# An antibody Fv against acylphosphatase

The surface of acylphosphatase covered by this antibody Fv centres on a loop bearing a tryptophan and on the helix that follows it. Strand residues and other loops border the patch, offering a mixture of aromatic rings, charged side chains and accessible backbone.

Target sequence: MSLRAVEYEVHGIVQGVWFRAHTQDKARQLGVVGWVMNTSQGTVKGEVQGRDAAVEEMKDWLATKGSPHSVIERCEFRNERELEALEYSSFSTKRR

Starting Fv: VH: QVQLVQSGAEVKKPGASVKVSCKASGYTFTKANIHWVRQAPGQGLEWVGWIVIQIGTAFYAQKFRGRVTMTRDTSISTAYMELSRLRSDDTAVYYCARTRRSIYEDMLDYWGRGTLVTVSS VL: QAVLTQPPSVSGAPGQRVTISCTGSSSNIGYDNDVHWYQQLPGTAPKLLIYGDDERASGVPDRFSGSKSGTSASLAITGLQAEDEADYYCQSLDISLNGAVFGGGTQLTVL

Folding the sequences together gives this model.
């Protein structure tokens, strides 16, 4: 099974609405690894790695759902790539 | 300077409702959120819920769902908490507290002075 | 009952060090959520003391410090002073309850 990585940035009302905690919860449910953080620009960014199907589900959630109180205006994905091995051991919240 | 000015003390009978106000100043009201926290006499802090000011969406602790409503009026920078079907064990000081958009979640950086609600027959 | 467990009281003499523990679970502190601490002086509203596990709020002296490990957090106060006599509360997000949760509070007495 192939592993994939993608970087993301979510725009909208995404800070102060527990977006990071819900992202971590969703990532653990899907079995993906990576990280999430708030930016000084008011966005949420990070990286997701995992099996193709799980990464696609995570991308859909990041782009269309998010935390219950968030409003997602757009979600950008970049640097999508195949991996031979996961580069993280878990999904974590970063402060910077 | 940031201030949260709350409405005055209330005395209510069981079964009544109360609506507490929290007027904000010293910051852009829509760029922060308001939490409501209560403290019964001699007891600890208990989270009641919060409201996302920009969009007016509120979320409540399970214990209060069905009895609490949180609203805001952005034109006067004021948040409200209404608690219905009051019981004697709702007697408490009700605080509003601010959490601003930041890299830290749930940081309650400024608090109102509290509103005492007394429920007695 | 509080979701986060704190000792009901702690005490120390002036100049001593005290610690206040805050024990949670995998759904709050153990979910790598921020831990904040509040000081409540008698008859006043709570005031932010420590945020983001270990950052001091503005005006808070460096003898106050916070830490977090696993499902627990700790507030340490060194060089204990009479004005430190207050109630102290920890707070975190709980993902299962989808809300903020507080500790039961710790009454600090300076002897």
């Amino acid at each position: 099974m192939s592993l994939r990585a993608v970087e993301y940035e979510v725009h909208g009302i995404v800070q102060g609405v527990w977006f990071r905690a819900h992202t971590q919860d969703k990532a653990r449910q899907l079995g993906v690894v990576g990280w999430v953080m708030n930016t000084s620009q008011g966005t949420v960014k990070g990286e997701v790695q995992g099996r193709d199907a799980a990464v696609e589900e995570m991308k859909d959630w990041l782009a269309t759902k998010g935390s219950p109180h968030s409003v997602i205006e757009r979600c950008e994905f970049r640097n999508e790539r195949e991996l031979e091995a996961l580069e993280y051991s878990s999904f974590s919240t970063k402060r910077r | 300077q940031v201030q949260l000015v709350q409405s005055g003390a209330e005395v209510k009978k069981p079964g009544a409702s109360v609506k507490v106000s929290c007027k904000a100043s010293g910051y852009t009201f829509t760029k922060a959120n308001i939490h409501w926290v209560r403290q019964a006499p001699g007891q600890g802090l208990e989270w009641v819920g919060w409201i996302v000011i920009q969009i007016g969406t509120a979320f409540y602790a399970q214990k209060f769902r069905g009895r609490v409503t949180m609203t805001r009026d952005t034109s006067i920078s004021t948040a409200y908490m209404e608690l219905s079907r009051l019981r004697s064990d709702d007697t408490a000081v009700y605080y509003c507290a601010r959490t601003r958009r930041s890299i830290y979640e749930d940081m309650l950086d400024y608090w109102g002075r509290g509103t005492l609600v007394t429920v007695s027959s | 009952q509080a979701v986060l467990t704190q000792p009901p009281s702690v005490s120390g003499a002036p100049g001593q060090r005290v610690t206040i523990s805050c024990t949670g679970s995998s759904s709050n502190i153990g979910y790598d959520n921020d831990v904040h601490w509040y000081q409540q002086l008698p008859g006043t509203a709570p005031k932010l003391l420590i945020y983001g596990d270990d950052e001091r709020a503005s005006g808070v002296p460096d003898r106050f410090s916070g830490s977090k490990s696993g499902t627990s957090a700790s507030l340490a106060i060194t060089g204990l002073q009479a004005e430190d006599e207050a109630d102290y509360y920890c707070q975190s997000l709980d993902i299962s309850l989808n809300g903020a949760v507080f500790g039961g509070g710790t009454q600090l007495t300076v002897l």

All structures and outcomes here are model predictions, untested by experiment. Binder residues carry H: or L: for the heavy or light chain, and target residues have no prefix. Numbering runs sequentially along each chain and follows no antibody scheme. Each variant is compared with the parent, the best design so far, and a swap is carried forward only if it improves on that parent.

## L:L93->I

L:L93, in CDR-L3, rests against W18. If it becomes isoleucine, the Fv is predicted to bind about equally well.

Isoleucine keeps the W18 contact, and H:I103 newly meets N38. The two aliphatic isomers probably offer the indole ring much the same surface.

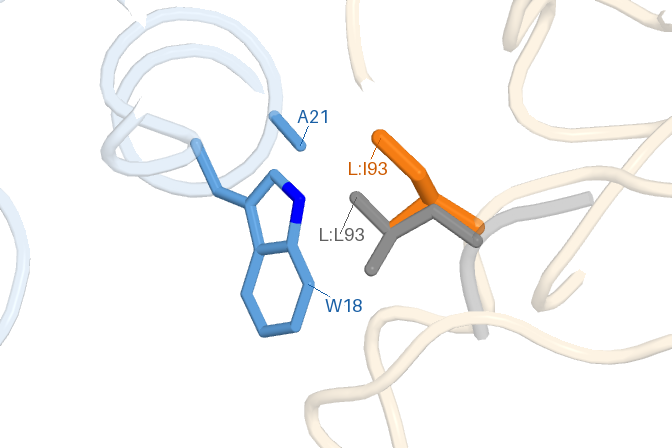
L:L93->I near W18 and A21, with the old side chain in gray, the new one in orange and target residues in blue. Throughout, dashed lines are the polar contacts of just the one model drawn; the text goes by what most predictions agree on, which may be fewer bonds.

## H:I103->M

In CDR-H3, H:I103 lies against R95 and hydrogen bonds through its backbone to R20. Changing it to methionine has no net effect on predicted binding.

Both interactions persist, while H:I55 reaches I13 and H:R101 reaches Q15. A backbone bond needs no particular side chain, and either hydrophobic residue can apparently lie along R95.

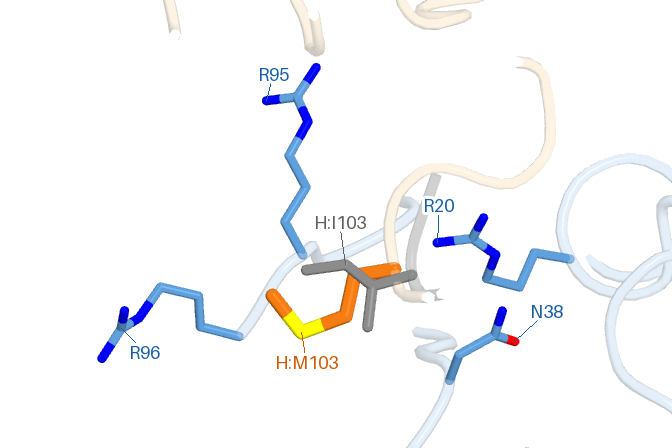
H:I103->M with R20, N38 and R95.

## H:D106->E

H:D106, in CDR-H3, touches W18 and hydrogen bonds to it. Computed against the parent, the glutamate variant comes out level.

Glutamate preserves both interactions, and H:R101 meets Q15. The site seems able to accommodate a carboxylate on a longer stem.

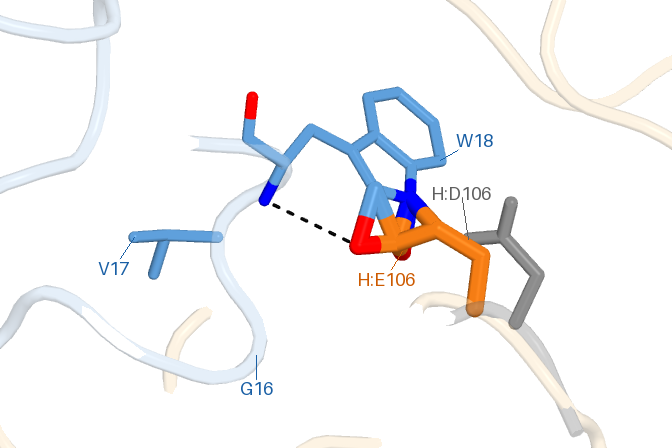
H:D106->E beside G16, V17 and W18.

## H:H35->L

H:H35, in CDR-H1, only grazes W18. A swap to leucine seems neutral for binding in the model.

Leucine has no consistent contact with the target. H:R101 gains Q15, while packing is lost between H:W47 and W18 and between H:E105 and R20. The histidine's marginal contact probably contributes little.

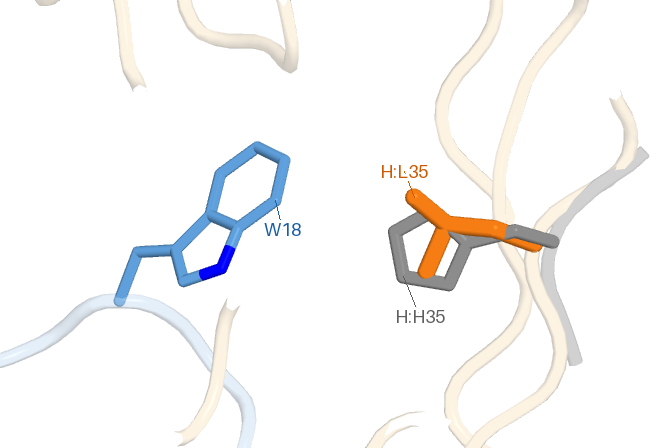
H:H35->L with W18.

## H:H35->W

Tryptophan now replaces the same histidine at the fringe of W18. The predicted outlook for binding is neutral.

The larger ring does settle against W18, but the backbone of L:G52 loses its hydrogen bond to R95. These changes may offset each other, though the leucine result also suggests a broadly tolerant position.

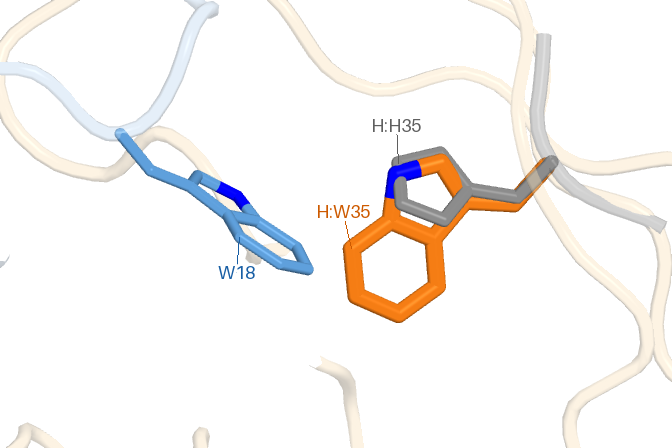
H:H35->W with W18.

## L:Y31->Q

L:Y31, in CDR-L1, lies across Q24, D25 and R28 on the helix and hydrogen bonds to the side chain and backbone of D25. With glutamine here, the Fv is predicted to bind better, and this variant becomes the parent.

Glutamine hydrogen bonds to the backbone of A21, and its own backbone bonds to Q24. H:R101 also meets Q15. A slim, flexible amide may suit this polar helix face better than a bulky ring, even at the cost of the ring's packing.

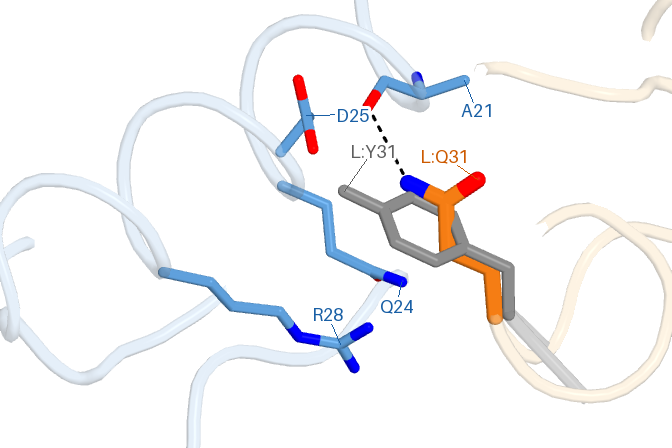
L:Y31->Q with A21, Q24, D25 and R28.

## H:E105->F

H:E105, in CDR-H3, lies against R20, forms a salt bridge with it, and hydrogen bonds to N38 and the backbones of G16 and W18. Replacing it with phenylalanine leaves predicted binding essentially unchanged.

The ring gives up those interactions and leans on R95. New backbone hydrogen bonds run from H:Y104 to R20 and from L:Q31 to R28. L:Q31 also touches D25, while L:N98 leaves W18. An aromatic face beside arginine, together with the new bonds, may compensate for the lost polar network.

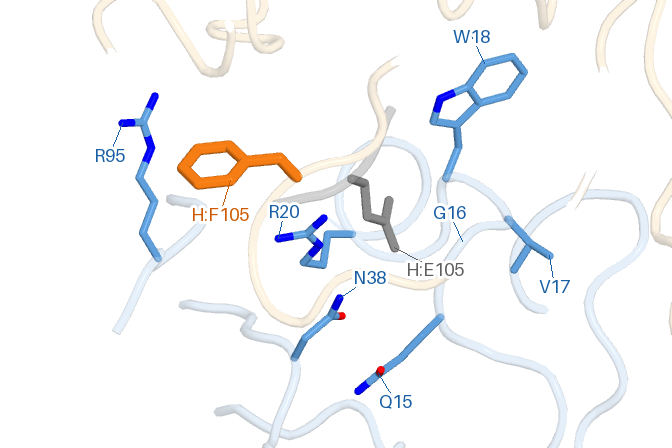
H:E105->F among G16, W18, R20, N38 and R95.

## H:D106->I

Isoleucine replaces the aspartate that touches W18 and hydrogen bonds to it. Relative to the parent, computed binding is worse.

Contact with W18 remains, but the hydrogen bond disappears, as does the bond from H:E105 to the W18 backbone. Since glutamate is tolerated here, the position probably needs a polar partner for the indole NH more than an exact side-chain length.

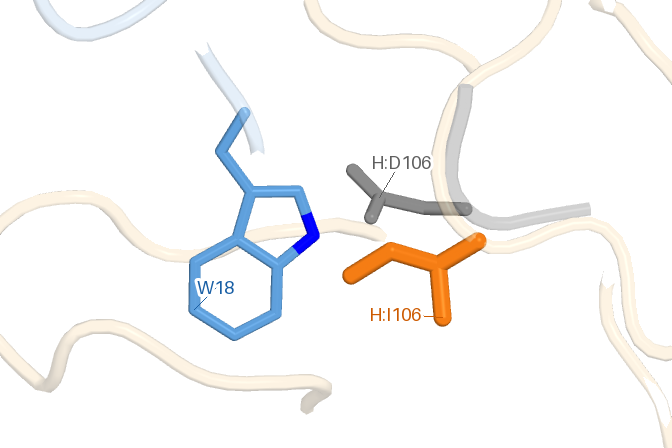
H:D106->I beside W18.

## H:V52->Y

H:V52, in CDR-H2, sits against V17. In the model, tyrosine seems neither to help nor to hurt binding.

It spans V17 and I13, and backbone hydrogen bonds appear from H:S102 to R20 and from L:Q31 to R28. However, H:Q54 loses I13 and H:W50 loses G16. The ring appears to redistribute contacts among its neighbours without improving the overall fit.

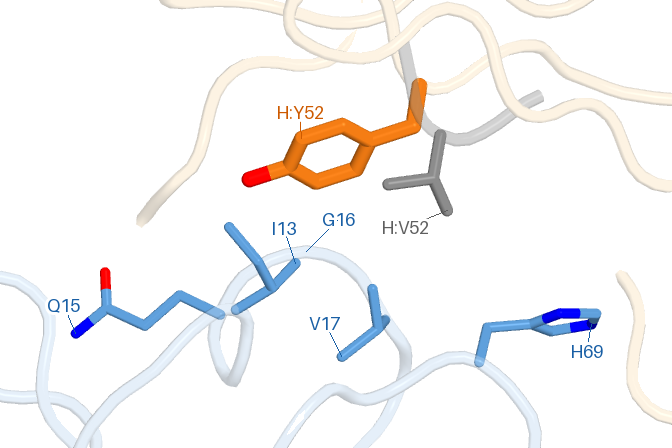
H:V52->Y with I13, G16 and V17.

## H:V52->H

Histidine takes the place of the same valine next to V17. Binding is expected to stay about the same.

The V17 contact survives, while H:W50 again loses G16 and H:Q54 loses I13. Valine, tyrosine and histidine all cover V17, which may be all this position requires.

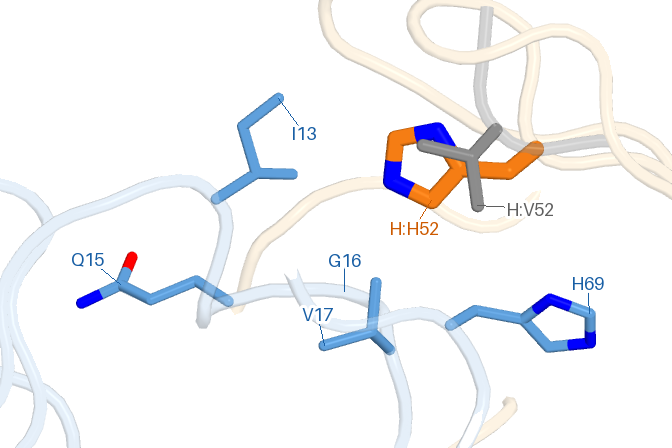
H:V52->H with I13, G16 and V17.

## L:D34->N

L:D34, in CDR-L1, forms a salt bridge with R95. If asparagine replaces it, the Fv is predicted to bind about as well as the parent.

The amide makes no lasting target contact. H:R101 shifts from Q15 to G16, H:S102 loses its bond to N38, and H:E105 trades packing against R20 for a backbone bond to W18. The salt bridge seems dispensable, perhaps because water competes well for surface charges.

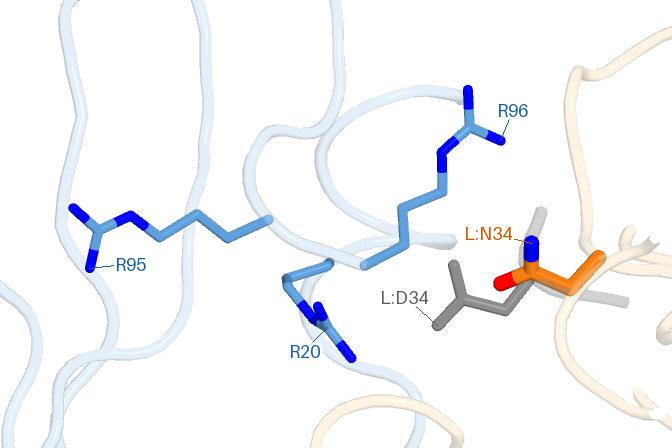
L:D34->N near R20, R95 and R96.

## H:E105->W

Tryptophan replaces the glutamate that pairs with R20 and bonds to G16, W18 and N38. What follows is an impairment of predicted binding.

The indole lies against W18, R20 and A21 but reproduces none of the polar bonds. It also lacks the R95 contact of phenylalanine, and no new bonds form elsewhere, so the loss of the carboxylate probably goes uncompensated.

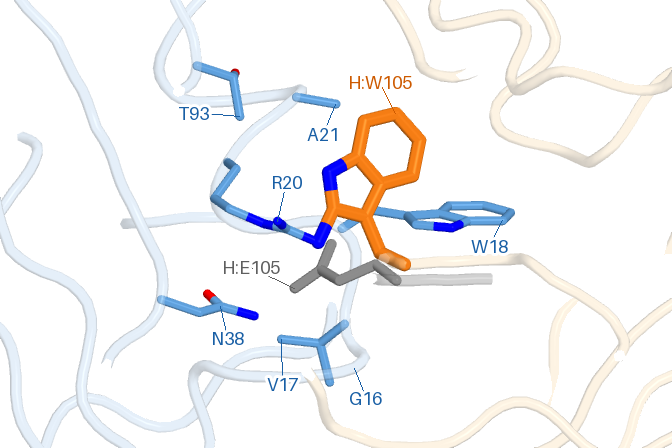
H:E105->W among G16, W18, R20, A21 and N38.

## H:S102->G

H:S102, in CDR-H3, hydrogen bonds to N38 through its backbone. Computed against the parent, the glycine variant binds better. It becomes the parent, with L:Y31->Q retained.

The glycine backbone bonds to R20 as well as N38, and the L:Q31 backbone bonds to R28. H:E105 now bonds to W18 through its own backbone, giving up its bond to the W18 backbone and its packing against R20. H:D106 also loses its packing against W18. Removing serine may let the loop settle more favourably, although the R20 bond alone is an incomplete explanation, since it also appears in the neutral H:V52->Y variant.

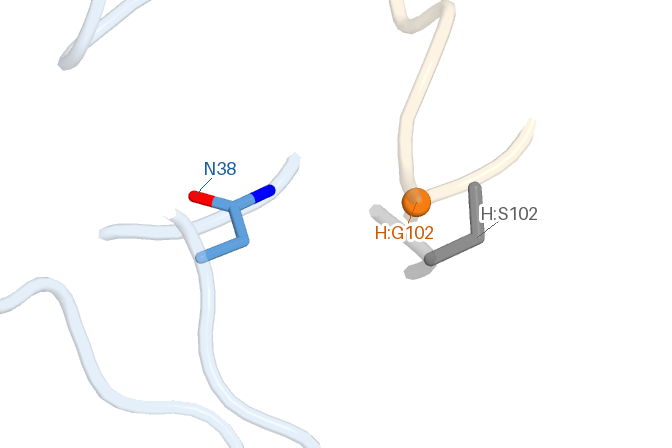
H:S102->G beside N38.

## L:A100->L

L:A100, in CDR-L3, scarcely reaches W18. Leucine seems to help binding in the model, and the swap joins the earlier two in a new parent.

The longer side chain rests against W18. L:N98 leaves that ring and hydrogen bonds to H69, while H:V52 loses a contact with H69 and L:D53 loses its salt bridge to R95. The likely benefit is that leucine fills space beside the indole that a methyl group leaves open.

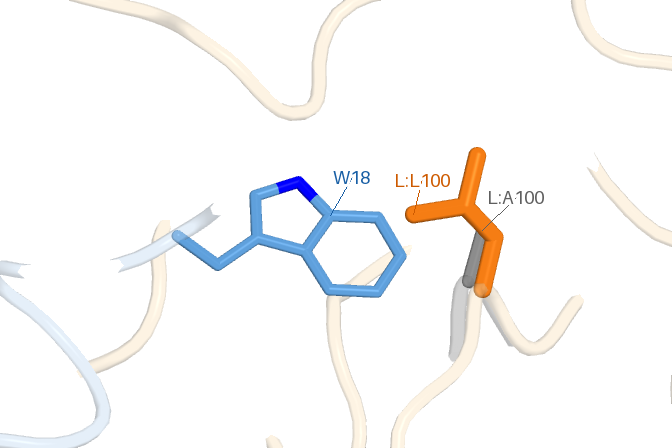
L:A100->L beside W18.

## H:G102->R

Arginine replaces the glycine whose backbone bonds to R20 and N38. The outlook is for little change in predicted binding, so glycine stays.

Both bonds persist, and the side chain extends to T39 and S40. Neighbouring H:R101 adds packing against G16 and backbone bonds to G16 and N38. The contacts do not explain why these additions bring no gain. Because arginine matches glycine, small size or flexibility alone is unlikely to explain the advantage over serine.

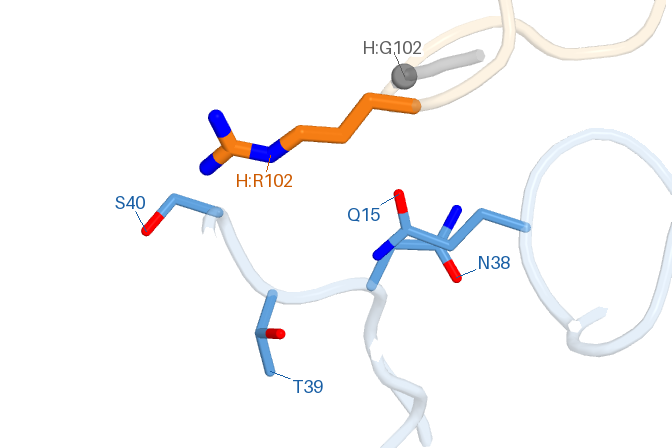
H:G102->R with N38, T39 and S40.

## L:L93->Y

L:L93 touches W18, as L:L100 now does too. If position 93 becomes tyrosine, the Fv is predicted to bind worse.

Tyrosine contacts W18, A21 and H22 and hydrogen bonds to H22. Backbone bonds form from H:G102 to Q15 and from L:G52 to R95, and H:D106 regains packing against W18. Against this, H:V52 leaves V17, and the backbone bonds from H:E105 to W18 and from L:Q31 to R28 disappear. With isoleucine tolerated in an earlier parent, a plausible reading is that the larger ring disturbs the fit around W18.

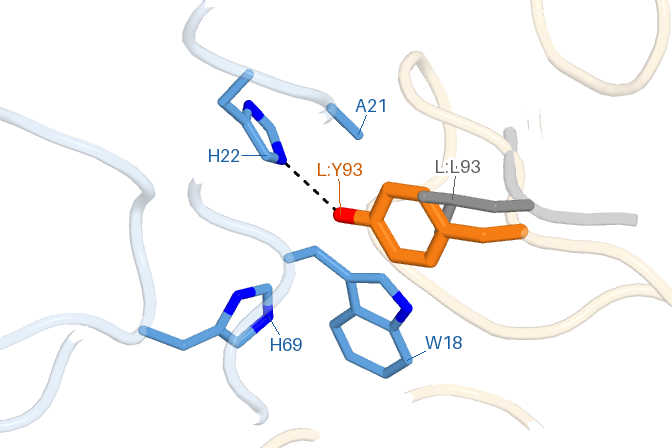
L:L93->Y with W18, A21 and H22.

## H:W50->F

H:W50, in CDR-H2, spans V17, W18 and H69. Trimming it to phenylalanine has no net effect on modelled binding.

The smaller ring retains only W18, which the framework residue H:W47 now also touches. Keeping W18 enclosed may matter more here than reaching V17 and H69.

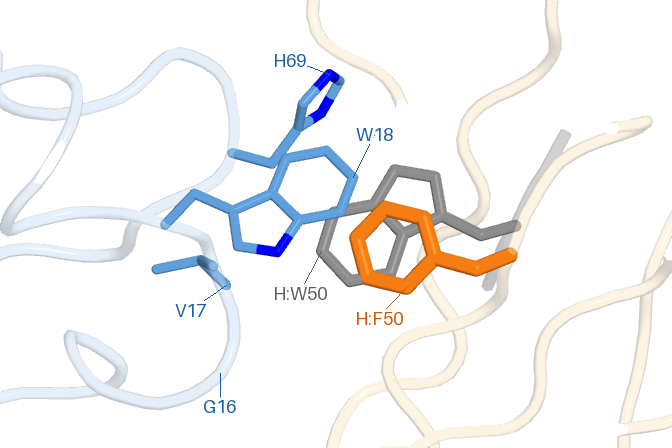
H:W50->F with V17, W18 and H69.

## H:E105->T

In this parent, H:E105 touches G16, hydrogen bonds to the G16 backbone and N38, forms the R20 salt bridge, and bonds through its own backbone to W18. With threonine in its place, computed binding is far worse.

Threonine keeps only the G16 packing and the backbone bond to W18. The bonds from L:Q31 to R28 and from L:N98 to H69 also vanish, although H:W47 meets W18 and L:D53 pairs with R95. Short and uncharged, threonine probably offers neither the polar reach of glutamate nor the alternative packing that phenylalanine finds in an earlier parent.

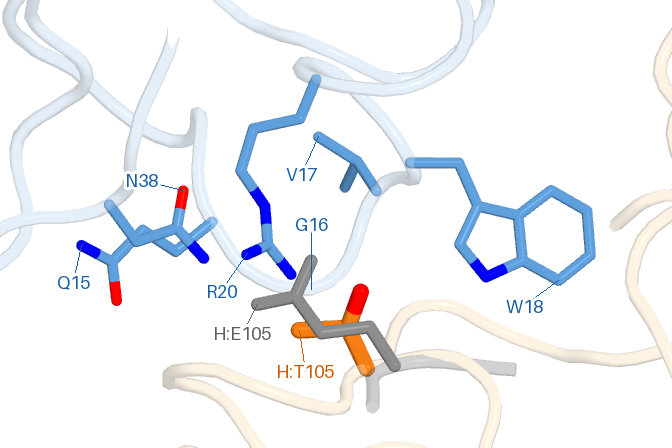
H:E105->T among G16, W18, R20 and N38.

## The resulting Fv

The best design of the series carries L:Y31->Q, H:S102->G and L:A100->L. It is predicted to bind far better than the starting Fv, and its interface is modelled with confidence.

Final Fv: VH: QVQLVQSGAEVKKPGASVKVSCKASGYTFTKANIHWVRQAPGQGLEWVGWIVIQIGTAFYAQKFRGRVTMTRDTSISTAYMELSRLRSDDTAVYYCARTRRGIYEDMLDYWGRGTLVTVSS VL: QAVLTQPPSVSGAPGQRVTISCTGSSSNIGQDNDVHWYQQLPGTAPKLLIYGDDERASGVPDRFSGSKSGTSASLAITGLQAEDEADYYCQSLDISLNGLVFGGGTQLTVL

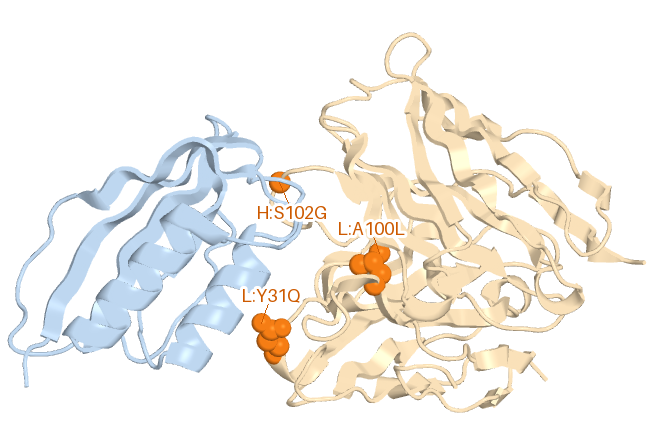
The whole final complex, with the target in pale blue, the binder in pale orange and the side chains that differ from the start as orange spheres.

## What this surface asks of a binder

The predictions favour a close-fitting enclosure for W18, built from H:H35, H:W50, L:L93 and L:L100. Leucine is preferred to alanine at L:100. At L:93, leucine or isoleucine serves, whereas tyrosine is best avoided, and H:50 accepts tryptophan or phenylalanine. Nearby, H:106 fares better with a carboxylate than with isoleucine, even though it has no steady contact in the final model.

They also favour a polar anchor in CDR-H3. Glutamate at H:105 links G16, R20 and N38. Phenylalanine can stand in, apparently by other contacts, but tryptophan is costly and threonine very costly. The backbone at H:102 and H:103 adds bonds to R20 and N38, with glycine preferred to serine at H:102 and arginine about equal to glycine.

Along the helix, the predictions prefer glutamine to tyrosine at L:31, while L:I95 covers A21, H22 and D25 and L:N98 links H22 and H69. H:35, H:52, H:103 and L:34 tolerate the swaps tried without benefiting from them. Added bulk is a poor guide on this surface, since none of the newly introduced aromatic rings improves predicted binding, even when it touches more of the target.